# Fitting a helical minibinder to an Entamoeba Myb-like protein

A binder for this site has to cover greasy side chains that lie among charged ones. Burying nonpolar surface is generally favorable, while burying a charge without a partner is costly. The target is a Myb-like domain-containing protein from Entamoeba invadens IP1, and the binder has 89 residues. All structures and outcomes here are computed, not measured.

Target sequence: MWTTTEQLVLIESIQYCRPQSISEWKYVSDVLIKTLCFDGPVDASKFTERECLDQFKSLEKMYEEKIPPQYPTLAAINFLLRRKRIEELDEAIFQSKQNLMKLQQIV

Starting binder: MDELIEEILKALVKLERLLIRLQILIVPGDEEKIEEAEEEFEEVYDKMEEWFEEVEEESDENGDGDREFIEVIKEDAEELLERFKAKFQ

Here is the predicted structure of the unmutated complex.
Amino acid sequence: MWTTTEQLVLIESIQYCRPQSISEWKYVSDVLIKTLCFDGPVDASKFTERECLDQFKSLEKMYEEKIPPQYPTLAAINFLLRRKRIEELDEAIFQSKQNLMKLQQIV
Amino acid sequence: MDELIEEILKALVKLERLLIRLQILIVPGDEEKIEEAEEEFEEVYDKMEEWFEEVEEESDENGDGDREFIEVIKEDAEELLERFKAKFQ
Repeated sequence: MWTTTEQLVLIESIQYCRPQSISEWKYVSDVLIKTLCFDGPVDASKFTERECLDQFKSLEKMYEEKIPPQYPTLAAINFLLRRKRIEELDEAIFQSKQNLMKLQQIV
Repeated sequence: MDELIEEILKALVKLERLLIRLQILIVPGDEEKIEEAEEEFEEVYDKMEEWFEEVEEESDENGDGDREFIEVIKEDAEELLERFKAKFQ
């Protein structure tokens, strides 16, 4: 399962590489793996060219009804993933505030 | 305060994205796009610093819990800045 951050790295890599053929998806995979390695060891089998292509197709399907008909697909997915990431951070903050309030109630 | 914290989170995500973009651009060495992303990173970070100061001023009067939480976010932003400087300065 891919995290939202991994999906953002995928979309940025696709926007940069602009693959025109299946073989160019190998470059998308290479760029993505090198980028993720800055954060620690990466399971290369999770991010093969096939996995990257399948994940992109999944994202297209997931968001197809939210993308305006004439709007560039990659830019739309990038925007929607950023909103999802913000929502994730918002939820984490809310949970931290609730946990802190519970700790302050313990005398 | 919730609105200001939300703006800080949006900026943090934007810093993450800009750092990702820089790491990708370094592979081919696209100097013009690297410079553009570096400038945007610095602009976003400067704005975050202004917002941190505003939140800290409000927190000094109202809540120790918010201060701890803001310090965690601030540490995250500072780590991104250090990674930016180490790679691109």

The binder meets the target's helices mainly through its own first and third helices. Each candidate is made from the reference, the best design so far, and compared with it. The starting binder is the first reference.

## 1. K10L/E16D

Seemingly, this candidate's predicted affinity is far lower than the reference's. In the reference's first helix, K10 rests against target I86 and E16 forms a salt bridge with target R85. The candidate cannot be placed with confidence, so its contacts are unknown, and either edit could be responsible.

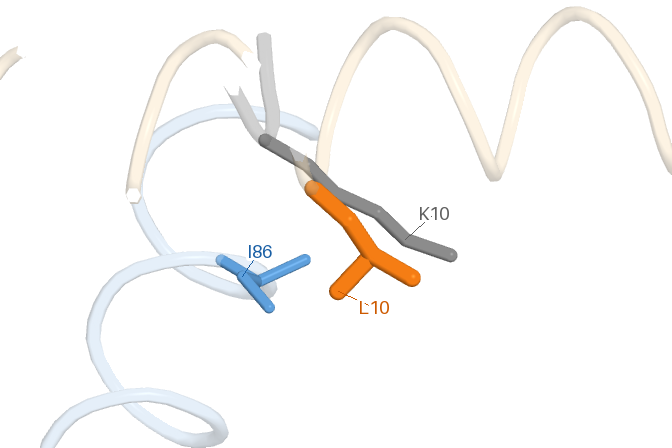
K10L beside target I86, with the old side chain gray, the new one orange and target residues blue. The close-ups each come from a single predicted structure, whose polar contacts are dashed; a bond that most other predictions lack is treated as absent in the text.

## 2. R21N

With R21N, predicted binding weakens sharply. Binder R21, also in the first helix, forms a salt bridge with target E12, which the shorter, neutral asparagine cannot reproduce. No reliable pose emerges, but this lone edit suggests that arginine's charge or reach matters here.

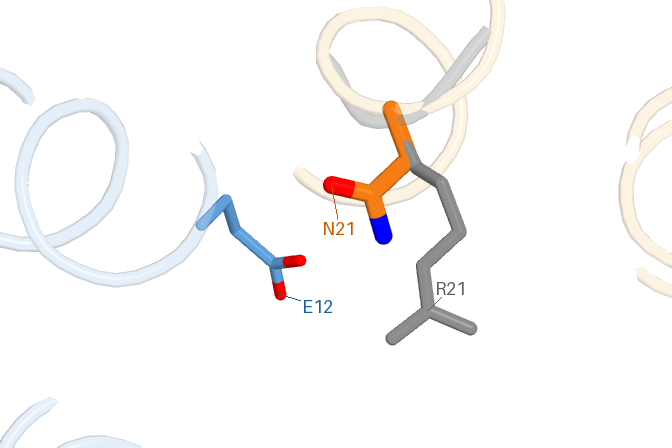
R21N near target E12, with the candidate laid onto the reference's pose.

## 3. E16D/D30I

Modeling suggests that, with E16D/D30I, the binder loses much of its affinity, and the pose becomes uncertain. In the reference, loop residue D30 only grazes target Y16. Suspicion therefore falls on E16D, shared with candidate 1: aspartate keeps the charge but may be too short to reach target R85.

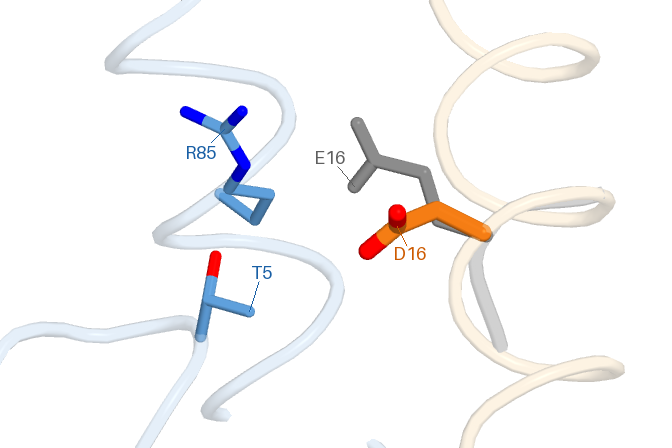
E16D near target T5 and R85, with the candidate laid onto the reference's pose.

## 4. P28L

Honestly, P28L looks like a large improvement in predicted binding. At the end of the binder's first helix, proline touches target Y16, whereas leucine reaches both target Y16 and Y27. Binder I26 also gains target F38, and binder V27 replaces I24 against target V31. Leucine probably fills this aromatic patch better, and its backbone NH may steady the helix end. This candidate becomes the reference.

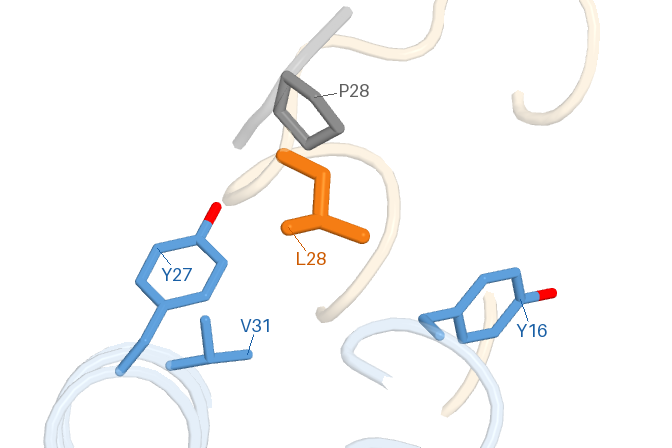
P28L with target Y16, Y27 and V31.

## 5. I24V

On this prediction, I24V would leave binding about the same. Binder I24 lies against target E12, Y16 and T35, and valine keeps only T35. Binder R17 loses its salt bridge to target E12, while binder R21 gains a hydrogen bond to target Y16 and binder I20 reaches target L8. The gains may offset the losses. The reference stays.

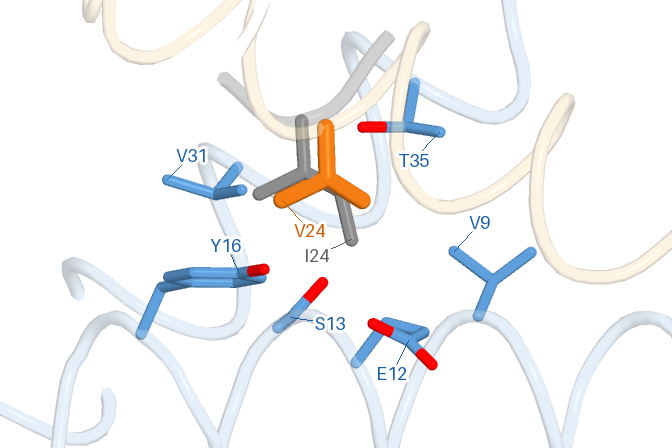
I24V with target V9, E12, S13, Y16, V31 and T35.

## 6. Q23V/L25M

What Q23V/L25M does to predicted binding is reduce it. Binder V23 keeps glutamine's contact with target F38 and adds T35, while binder M25, like leucine, touches target Y16. Elsewhere, some contacts form, but binder I26, E68 and I73 lose target F38, L100 and I93, respectively. The cost may lie in those shifts, and it cannot be assigned to either edit.

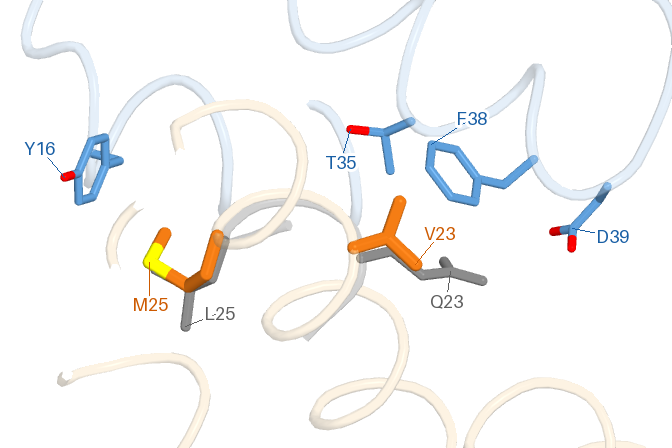
Q23V/L25M with target Y16, T35, F38 and D39.

## 7. Q23E/F69I

This candidate's predicted affinity seems about equal to the reference's. Binder E23 still touches target F38 but brings a negative charge near target D39. In the third helix, binder I69 keeps phenylalanine's contact with target I93 and adds K97. Both edits may be mild, or better packing may cancel the repulsion. Neither is kept.

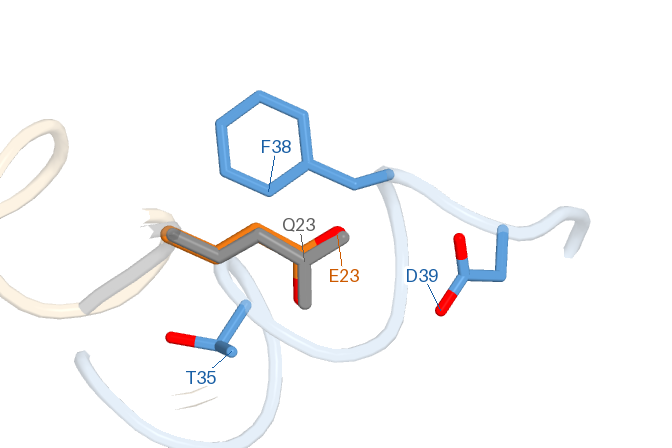
Q23E with target T35, F38 and D39.

## 8. I26A

With I26A, predicted binding holds steady. Binder I26 sits against target F38, which alanine hardly reaches, so this contact apparently contributes little. That also makes its loss an unlikely explanation for candidate 6. The reference keeps isoleucine.

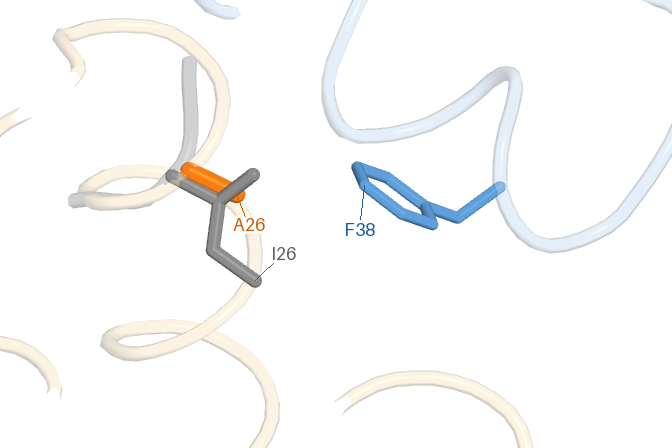
I26A beside target F38.

## 9. L9A/E16Y

Modeling suggests a large loss of affinity with L9A/E16Y. In the reference, binder L9 packs against target D90 and binder E16 pairs with target R85. Alanine removes most of the leucine side chain, and tyrosine removes the negative charge. With no trustworthy pose and two edits at once, the effects cannot be separated.

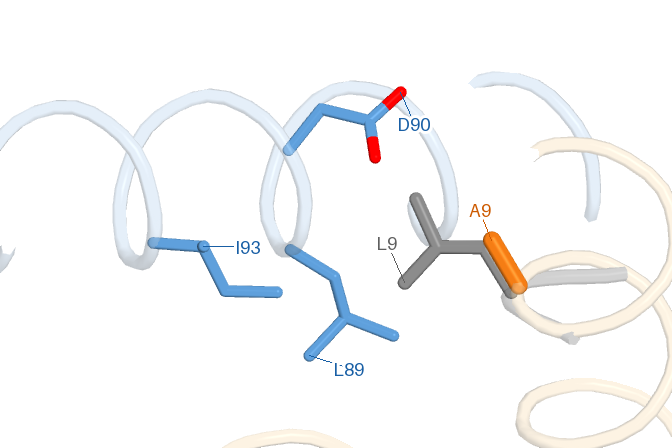
L9A with target L89, D90 and I93.

## 10. E16K/F69Q

E16K/F69Q looks like a long step backward in predicted binding. Binder K16 places a positive charge beside target R85, turning a salt bridge into a likely repulsion. Binder Q69 still touches target I93, though its polar amide is a poorer chemical match than phenylalanine. Every candidate so far that replaces binder E16 fares much worse, which implicates that glutamate, although each carries a second edit.

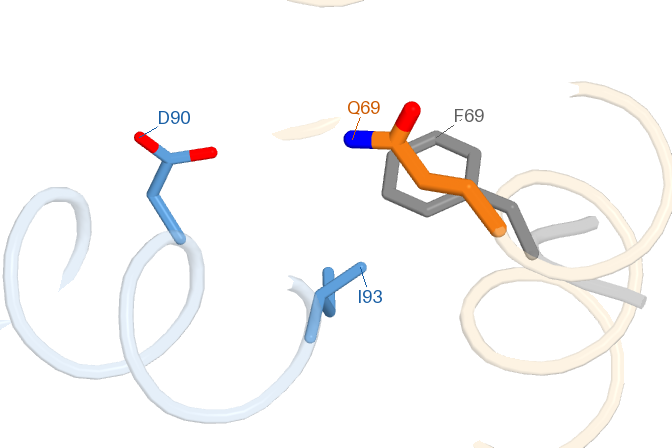
F69Q with target D90 and I93.

## 11. R83H

On this prediction, R83H would make binding weaker. From the binder's third helix, R83 forms a salt bridge with target D39. Histidine, shorter and mostly uncharged at neutral pH, only brushes that aspartate. Binder I26 also leaves target F38, but the missing ion pair is the likelier cause.

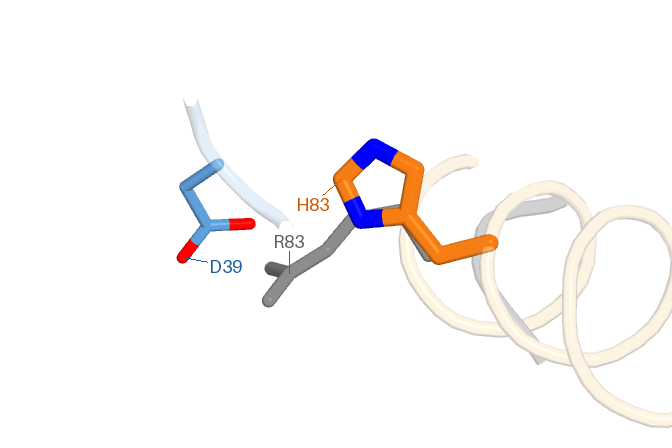
R83H beside target D39.

## 12. I24T/I73L

What I24T/I73L does to predicted binding is reduce it greatly. In the reference, binder I24 touches target E12, Y16 and T35, and binder I73 touches target I93. One edit adds a hydroxyl to a packed position, and the other moves a branch point. The candidate's pose is too uncertain to show how either is accommodated.

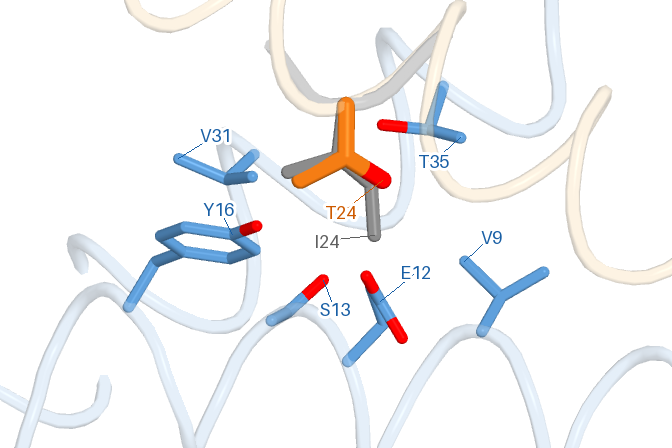
I24T with target V9, E12, S13, Y16, V31 and T35.

## 13. I24T

Alone, I24T seemingly gives a lower predicted affinity than the reference. Binder T24 keeps target E12 but loses Y16 and T35, and new polar contacts with target K97 and D39 elsewhere do not compensate. Valine, nearly the same shape, is tolerated, so polarity is the likely problem. The drop is smaller than in candidate 12, suggesting that I73L adds a cost there.

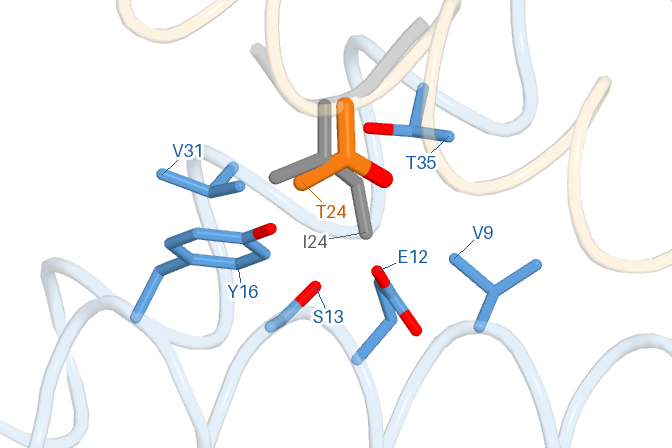
I24T alone, with target V9, E12, S13, Y16, V31 and T35.

## 14. L28Y

With L28Y, predicted binding weakens. Binder Y28 keeps target Y16 but trades target Y27 for C17 and V31. Binder V27 loses target V31, and binder R17 loses its salt bridge to target E12. Neither proline nor tyrosine at this position reaches target Y27, so leucine's advantage may be a shape that meets both target rings.

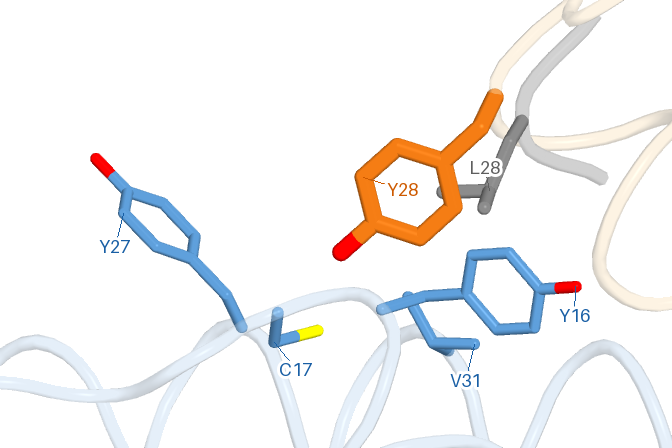
L28Y with target Y16, C17, Y27 and V31.

## 15. Q23R/E68Y

Modeling suggests that, with Q23R/E68Y, the binder gains affinity. Binder R23 keeps the contact with target F38 and adds a salt bridge to D39. In the third helix, binder E68 touches only target L100, whereas tyrosine spreads across target I93, S96, K97 and L100 and hydrogen-bonds to S96. Binder V72 also reaches target I93. Either edit could supply the gain, and both pass into the new reference.

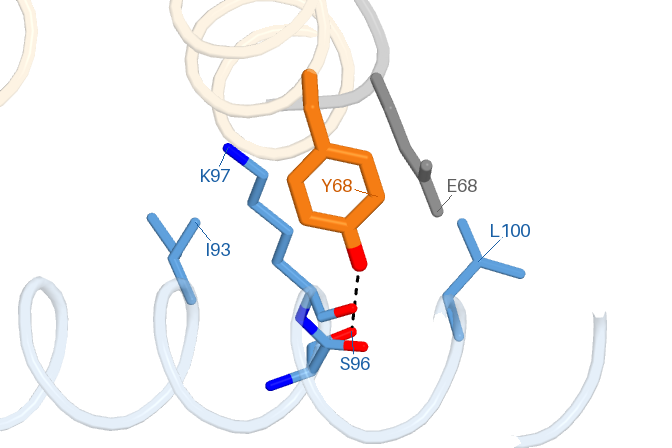
E68Y with target I93, S96, K97 and L100.

## 16. R17V/I24V

R17V/I24V looks like an improvement in predicted binding. Binder R17 pairs with target E12 but also lies against the like-charged target R82. Valine gives up the bridge, removes the repulsion and packs against target L8 and R82, while binder R21 still pairs with E12. Binder V24 keeps target E12, Y16 and T35, losing S13. Since I24V makes little difference on an earlier reference, R17V is the likelier contributor, though it is not tested alone. Both edits are kept.

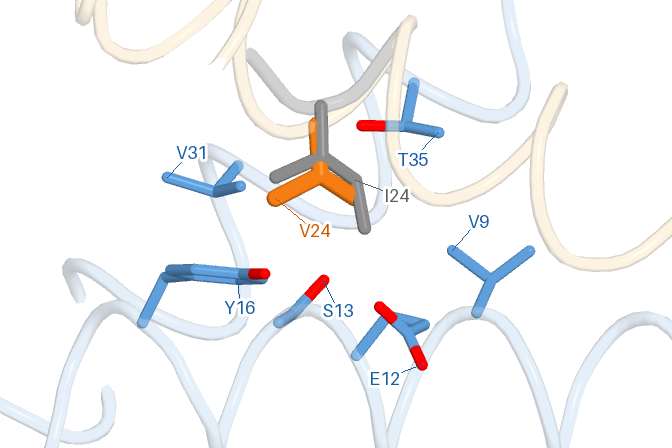
I24V with target V9, E12, S13, Y16, V31 and T35.

## What this target wants

Candidate 16 is the best design overall, differing from the start by R17V/Q23R/I24V/P28L/E68Y. It is predicted to bind far better than the start, with a confidently modeled interface.

Final binder: MDELIEEILKALVKLEVLLIRLRVLIVLGDEEKIEEAEEEFEEVYDKMEEWFEEVEEESDENGDGDRYFIEVIKEDAEELLERFKAKFQ

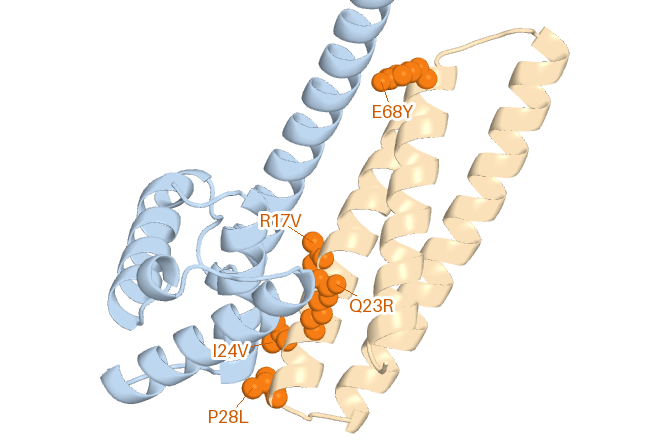
The final complex, with the target pale blue, the binder pale orange and side chains that differ from the start as orange spheres.

The predictions favor long, oppositely charged partners for three target residues: binder E16 for R85, binder R21 for E12, and binder R83, perhaps helped by R23, for D39. Single edits support the arginines at 21 and 83, while the evidence for E16 comes from paired edits.

Around these bridges, they favor well-fitted nonpolar side chains: leucine at binder position 28 against target Y16 and Y27, valine or isoleucine at 24, and probably valine at 17 beside target L8 and R82. On the binder's third helix, Y68, F69, V72 and I73 cluster around target I93, with the tyrosine's hydroxyl suited to target S96. Binder position 26 tolerates alanine.

The changes to avoid, by these predictions, are shortening, neutralizing or reversing the bridging side chains at binder positions 16, 21 and 83, putting a polar group at 24, and exchanging the leucine at 28 for proline or a bulky tyrosine.